# Minibinder mutants against an Amphi-Trp domain-containing protein

The target is an Amphi-Trp domain-containing protein from Halobacteria.

Target sequence: MLRVTRRFRGLSLEQAMGYLESLGGERIGSNAIEGEGWRAELTAEKVPVGPSYRLTEVTITWTGEEDVLEPIVLRFRLKAFRAPG

Starting minibinder sequence: SELMKKLIKLAIKLAEEIVKKYPGIDTKNLKKMKKLGKDENPDNPRELVNYLIDLVEQDPKIVKDNIKEIEEIMDLVEEIEGEEEEEEEEED

Here is the predicted structure of the unmutated complex.
């Protein structure tokens, strides 16, 4: 079992959950989602990035088998890169 | 910039290999990437990488088979854009 935690700025919780659903996940809670061989738990907070600017930062913690988890994390990373925000 | 030139080289090289290995995919984005690679002063790493992402997402097998190469490209574009994602890995 591998556990991976990553943070994504400029991404809303609902966007992140939606991307994980598109990767085959099904919601198992308000901030938790599970796919075949993997699970993800999400939190979001506002973080300061300048004197008067704040962004939403989503923290995602995945768990799963390494060979299943690696492509899922990378594919999420690609979706987050494409996101307009 | 030297980082941008490296990104272009690696992304186009990977895209060419993907087109050869997966003959059923749409190759329009490789042509667009090559056009960007001919620019004397390339300044849009995000556009280049988005073309690559569209190419690799045509089949989930492509991402699975090329994880290291794609990760290297994503790390490089994040370095160029000045973004840094914190990464923590733990084993149970």
């Amino acid at each position: 079992m591998l556990r991976v935690t990553r943070r994504f700025r400029g991404l809303s919780l609902e966007q992140a959950m939606g991307y994980l659903e598109s990767l085959g996940g099904e919601r198992i809670g308000s901030n938790a989602i599970e796919g075949e061989g993997w699970r993800a738990e999400l939190t979001a907070e506002k973080v300061p990035v300048g004197p008067s600017y704040r962004l939403t930062e989503v923290t995602i913690t995945w768990t799963g088998e390494e060979d299943v988890l690696e492509p899922i994390v990378l594919r999420f990373r690609l979706k987050a890169f494409r996101a307009p925000g | 910039s030297e980082l941008m030139k490296k990104l272009i080289k690696l992304a186009i090289k990977l895209a060419e290999e993907i087109v050869k290995k997966y003959p059923g995919i749409d190759t329009k984005n490789l042509k667009k990437m090559k056009k960007l690679g001919k620019d004397e002063n390339p300044d849009n790493p995000r556009e280049l990488v988005n073309y690559l992402i569209d190419l690799v997402e045509q089949d989930p097998k492509i991402v699975k088979d090329n994880i290291k190469e794609i990760e290297e490209i994503m790390d490089l574009v994040e370095e160029i854009e000045g973004e840094e994602e914190e990464e923590e890995e733990e084993e149970d």

All structures and outcomes here are computational predictions, and real binding may differ.

## Binder helices 3 and 4

The modelled complex with the I53S/P60G mutant is likely looser than with the current lead, the starting design. Binder I53 lies against target L78, F81 and R82, whereas the smaller serine reaches only L78. Glycine at binder position 60 gives up the proline's contact with target R75. New polar contacts with target R75 and R82 apparently do not make up for the lost packing, and the starting design stays.

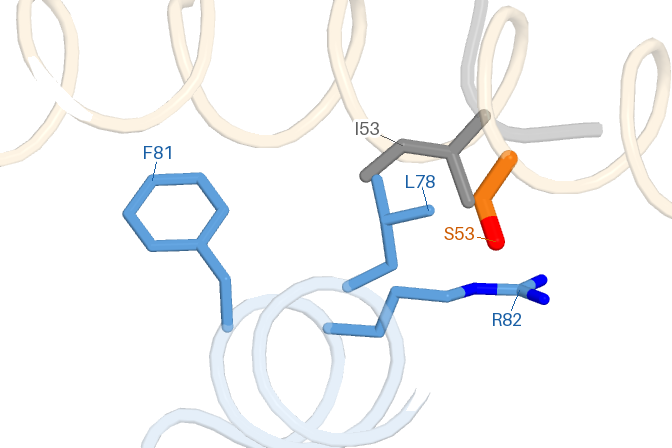
I53S beside target L78, F81 and R82, with the old side chain in gray, the new one in orange and target residues in blue. Throughout, dashed lines are the polar contacts of just the one model drawn; the text follows the consensus of the predictions, so the two can differ.

The P60N/D75L mutant is predicted to be a much weaker binder than the current lead and is dropped. In the lead, binder P60 touches target R75, and binder D75 forms a salt bridge with target R77 that leucine cannot make. The mutant has no reliably modelled placement on the target, so its contacts cannot explain the result.

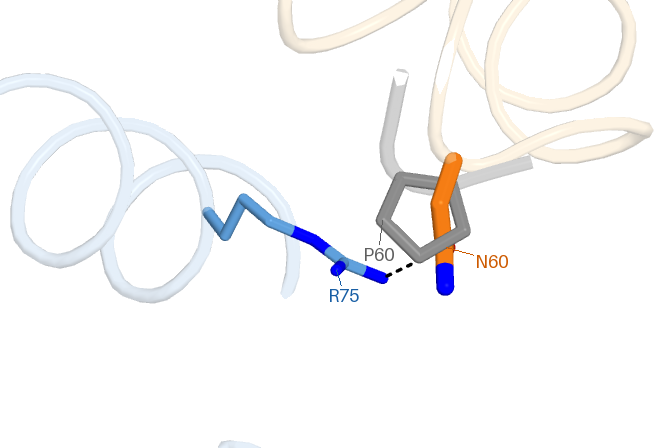
P60N shown with target R75.

I70E/M74V is expected to bind far more weakly than the current lead, which is retained. Glutamate at binder position 70 still meets target L74, but puts a charge against a nonpolar side chain. Binder M74 reaches target L78 and F81, while the shorter valine touches target R77 instead. Both replacements plausibly degrade the hydrophobic contact made by helix 4.

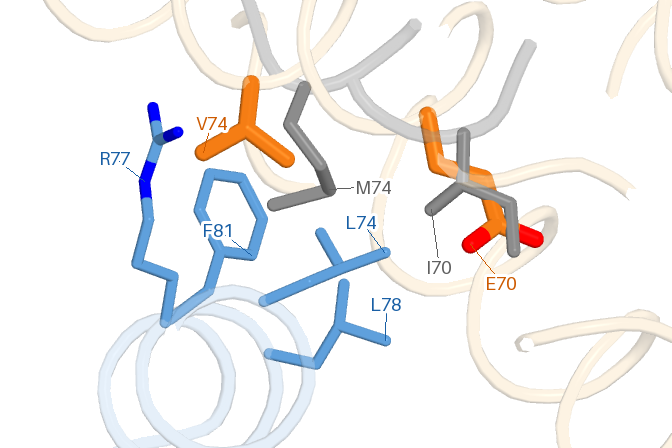
I70E and M74V with target L74, R77, L78 and F81.

## The binder's C-terminal tail and nearby polar residues

E87S/E90R is predicted to bind more tightly than the current lead. Binder position 87, in a loop, merely trades a glancing contact with target R6 for one with T5. Binder E90 has no persistent partner, but R90, in a short strand, rests against target L2 and forms a salt bridge with target E66. Arginine suits this mixed surface through its aliphatic stem and positive tip. It is the likelier source of the gain, although it is not tested alone. Both replacements enter the lead.

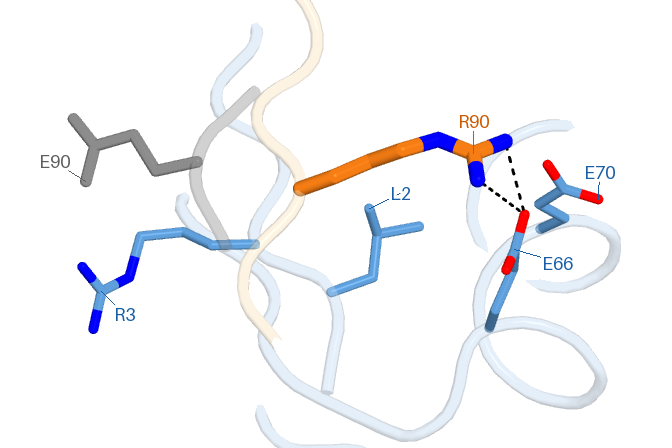
E90R with target L2, R3, E66 and E70.

The modelled complex bearing E78M/E91A is likely looser than that of the new lead. Binder E78, on helix 4, forms salt bridges with target R6 and R77, which methionine only grazes. Binder E91 pairs with target R3, whereas alanine has no steady contact. The loss of charge pairing is a reasonable explanation, and neither replacement is kept.

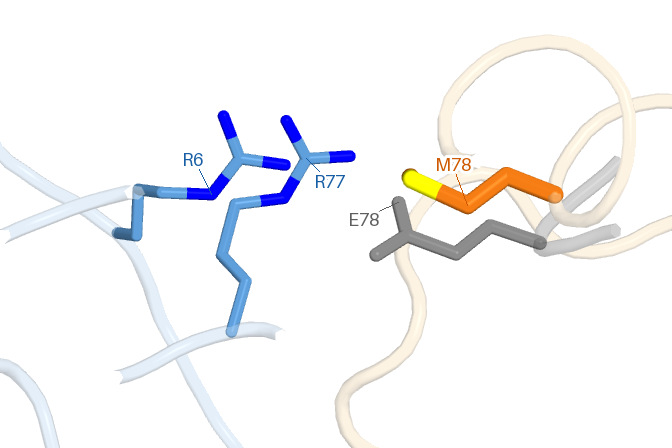
E78M with target R6 and R77.

Set against the current lead, E57I/E71Q is a weaker predicted binder and is discarded. On binder helix 3, E57 brushes target L78, and isoleucine brushes both L78 and R82. On helix 4, Q71 lies against target L74 just as the glutamate does. These contacts do not explain the decline, though removing negative charge near an arginine-rich surface may contribute.

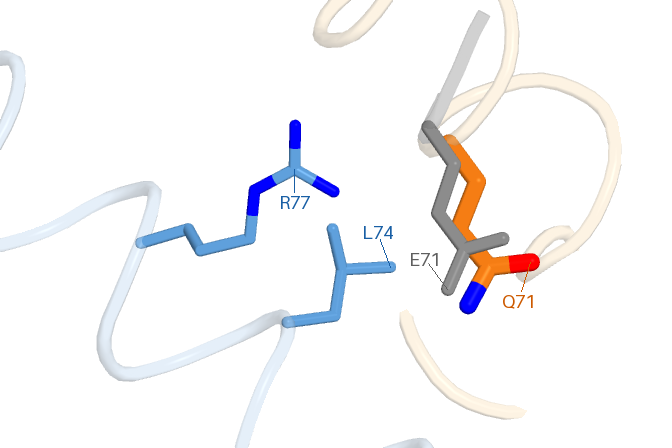
E71Q with target L74 and R77.

E84Q/E88R is about equivalent to the current lead in predicted binding. In the binder loop, Q84 exchanges a salt bridge with target R7 for a hydrogen bond to target R6 and contact with target F8. Binder E88 touches target L2 and V4 but sits near the like-charged target E70. Arginine keeps the V4 contact and turns that repulsion into a salt bridge. Gains and losses may cancel, and the lead is unchanged.

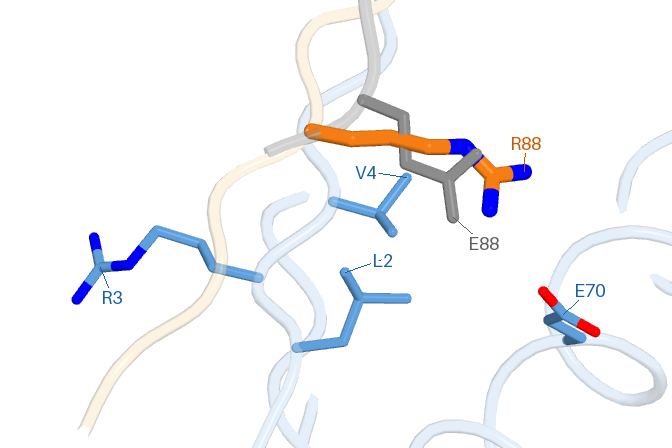
E88R with target L2, R3, V4 and E70.

I67L/E78K is expected to bind less tightly than the current lead and is not adopted. Binder I67, on helix 4, contacts target E70, P71 and L74, and leucine loses L74. Lysine at binder position 78 forfeits the salt bridges to target R6 and R77 and brings positive charge close to R6. Binder E88 picks up a salt bridge with R6, apparently without offsetting these losses.

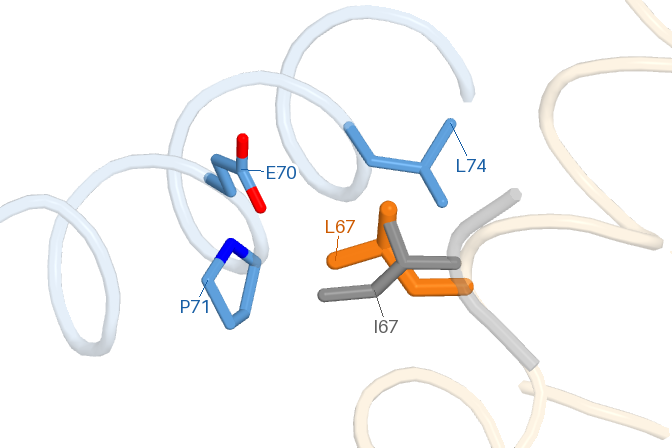
I67L with target E70, P71 and L74.

The computed complex with N50D/E78R is likely looser than with the current lead, which stands. On binder helix 3, D50 exchanges the asparagine's contact with target F81 for a salt bridge to target R82. Binder R78, like the lysine, loses the glutamate's salt bridges and approaches target R6 with a like charge. The repeated decline suggests that position 78 needs an acid, although each mutant carries a second replacement.

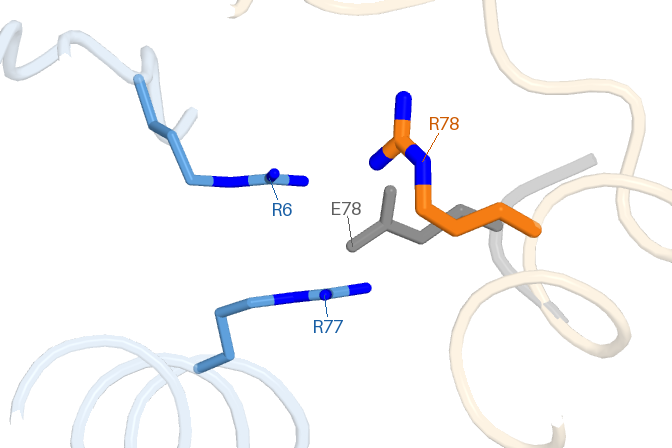
E78R with target R6 and R77.

## The helical face against target L74, L78 and F81

The I67M/M74E mutant is predicted to bind far more weakly than the current lead and is set aside. Binder M67 preserves the isoleucine's contacts with target E70, P71 and L74. Glutamate at binder position 74 still touches target L78 and gains a salt bridge with target R77, but loses target F81. The binder also shifts on the target, and its E78 separates from target R6. The new ion pair seems a poor substitute for methionine in this nonpolar site.

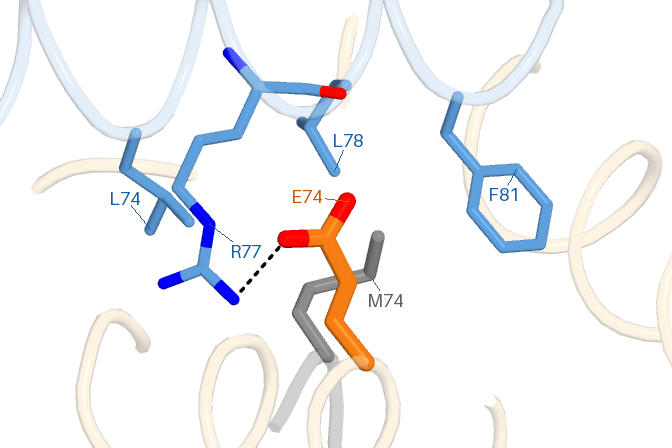
M74E with target L74, R77, L78 and F81.

R46I/I67K is also expected to be much weaker than the current lead, so it is not carried forward. Isoleucine at binder position 46, on helix 3, stays against target F81 but cannot make the arginine's hydrogen bond to the F81 backbone. Binder K67 forms a salt bridge with target E70 while losing target P71 and L74. Here too, an added ion pair accompanies lost hydrophobic contact, though either replacement could drive the decline.

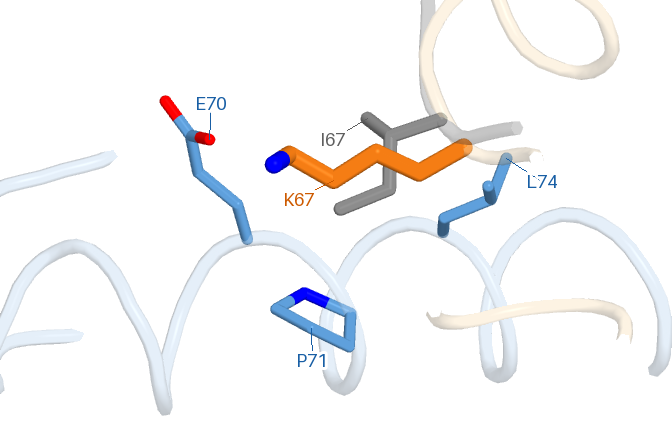
I67K with target E70, P71 and L74.

R46F/V49A gives looser predicted binding than the current lead, which remains in place. Both binder positions still contact target F81. Phenylalanine, however, lacks the arginine's hydrogen bond to the target backbone, and alanine offers less surface than valine. With R46I, this suggests that nonpolar contact alone does not fully replace the arginine.

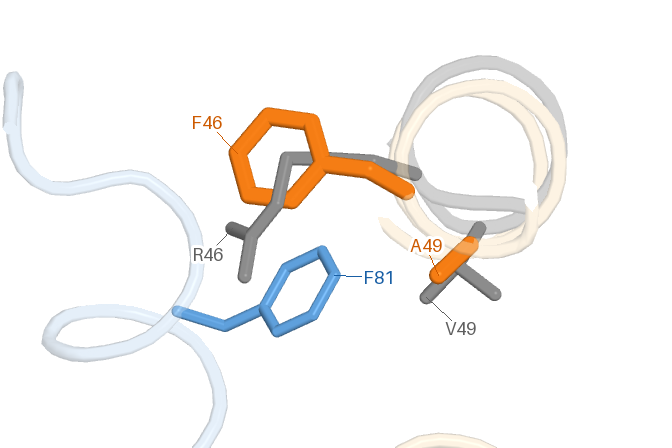
R46F and V49A with target F81.

The complex bearing M74Q/V77W is expected to be far looser than that of the current lead, and the mutant is dropped. In the lead, binder M74 covers target L78 and F81, and binder V77 also meets F81. The mutant's position on the target is too uncertain to assign new contacts. Glutamine may be too polar for the site, or tryptophan too bulky.

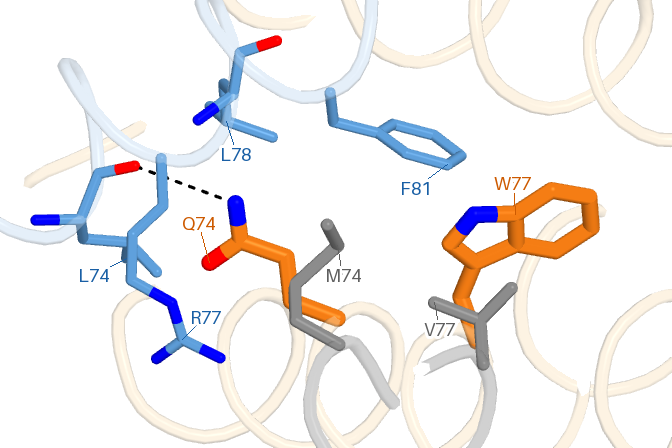
M74Q and V77W with target L74, R77, L78 and F81.

## Helix 4 and the tail along the target strand

The I67M/E91L mutant is predicted to bind about as well as the current lead, which is kept. Binder M67 again maintains contact with target E70, P71 and L74, and binder I70 now also reaches target L78. Binder L91 loses the salt bridge to target R3 and finds no stable partner. Both replacements appear tolerated, which points to M74E as the main liability in I67M/M74E and to E78M in E78M/E91A.

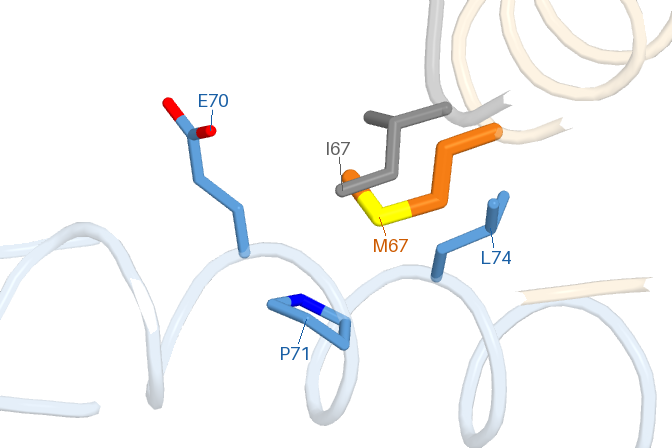
I67M with target E70, P71 and L74.

E78W/E86R is weaker than the current lead in predicted binding and is not taken up. Tryptophan at binder position 78 loses the salt bridges to target R6 and R77 and makes no lasting contact. In the binder loop, E86 lies against target R6, and arginine there sets like charges close together. Both replacements plausibly worsen the electrostatic match around R6.

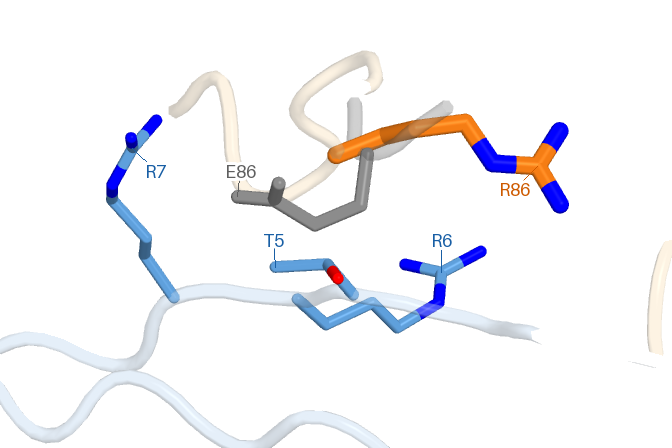
E86R with target T5, R6 and R7.

E84G/D92Q is expected to bind more tightly than the current lead. Binder G84 gives up the salt bridge to target R7. Terminal Q92 lightly touches target M1, L2 and E66, where the aspartate has no steady contact. The larger changes lie between them: binder E88 gains contact and a salt bridge with target R6, and binder E89 forms a backbone hydrogen bond with target T5. Glycine's flexibility, or the removal of an acid near target E66, may help the tail settle along the target strand. Both replacements join the lead.

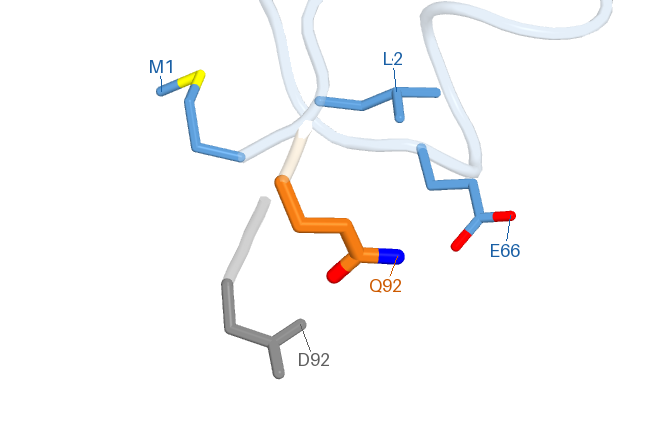
D92Q with target M1, L2 and E66, with the old binder superimposed on the new pose.

The modelled complex with E88V/E91H is likely looser than with this updated lead, which is retained. Binder E88 contacts target V4 and forms a salt bridge with target R6, whereas valine lies against target L2. The backbone hydrogen bond at binder position 91 moves from target R3 to M1. Binder S87 takes over the backbone bond to target T5 from binder E89, which also loses its salt bridge to target R7. The tail thus appears to slip into a less favorable register.

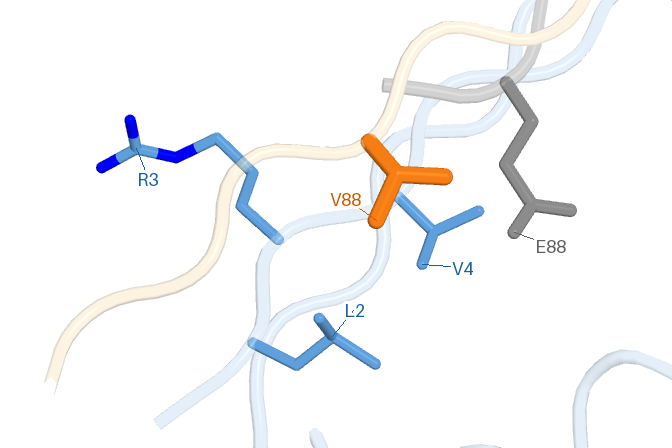
E88V with target L2, R3 and V4, with the old binder superimposed on the new pose.

The V63I/E91H mutant is predicted to be equivalent to the current lead and does not replace it. On binder helix 4, I63 contacts target L74 and R75 as valine does, while binder N50 loses touch with target F81. Binder H91 keeps the backbone hydrogen bond to target R3, a bond that needs no particular side chain. This implicates E88V in the preceding register shift.

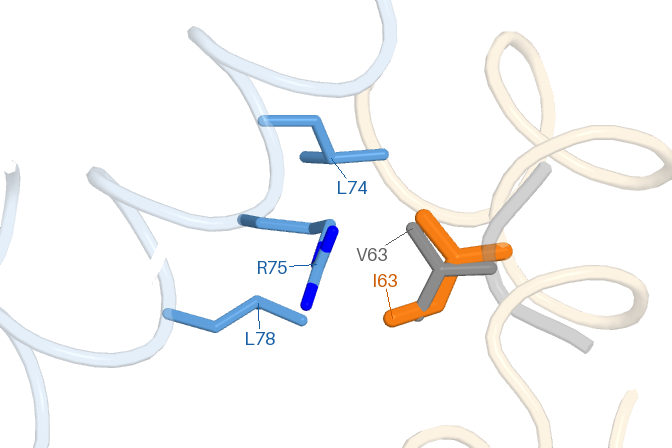
V63I with target L74, R75 and L78.

## The complete interface

The best design overall carries E84G/E87S/E90R/D92Q. It is predicted to bind far more strongly than the starting design, with a confidently modelled interface.

Final sequence: SELMKKLIKLAIKLAEEIVKKYPGIDTKNLKKMKKLGKDENPDNPRELVNYLIDLVEQDPKIVKDNIKEIEEIMDLVEEIEGEGEESEEREQ

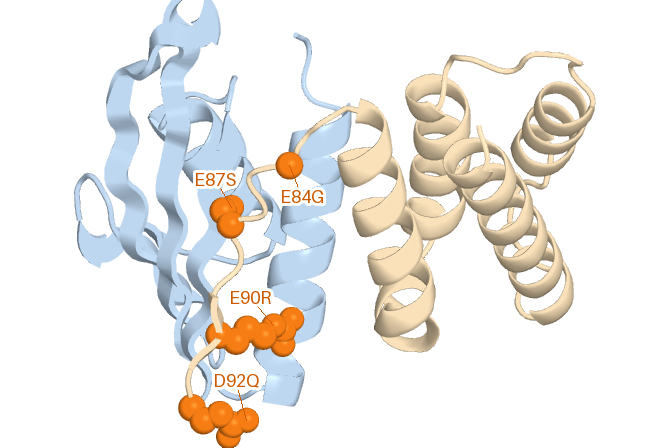
The final complex, with the target in pale blue, the binder in pale orange and side chains that differ from the start as orange spheres.

Because replacements come in pairs, preferences at single positions are inferences. The predictions favor nonpolar coverage of target L74, L78 and F81 by binder V49, I53, V63, I67, I70, M74 and V77. Methionine at binder position 74 appears especially important, since every mutant replacing it fares much worse. Methionine at 67 and isoleucine at 63 seem acceptable. Binder position 46 favors arginine, which hydrogen-bonds to the backbone of target F81.

Around this patch, the predictions favor acids facing the target's arginines: binder D54 and E57 against R82, D75 against R77, and above all E78 against R6 and R77.

In the tail, they favor backbone pairing of binder residues 89 and 91 with target T5 and R3, supported by salt bridges from binder E88 and E89 to target R6 and R7. Binder R90 suits the area around target L2, E66 and E70, while the side chain at 91 appears permissive.

The changes to avoid, on these predictions, are smaller or charged side chains on the hydrophobic face, positive charge near target R6, and replacements that pull the tail out of register.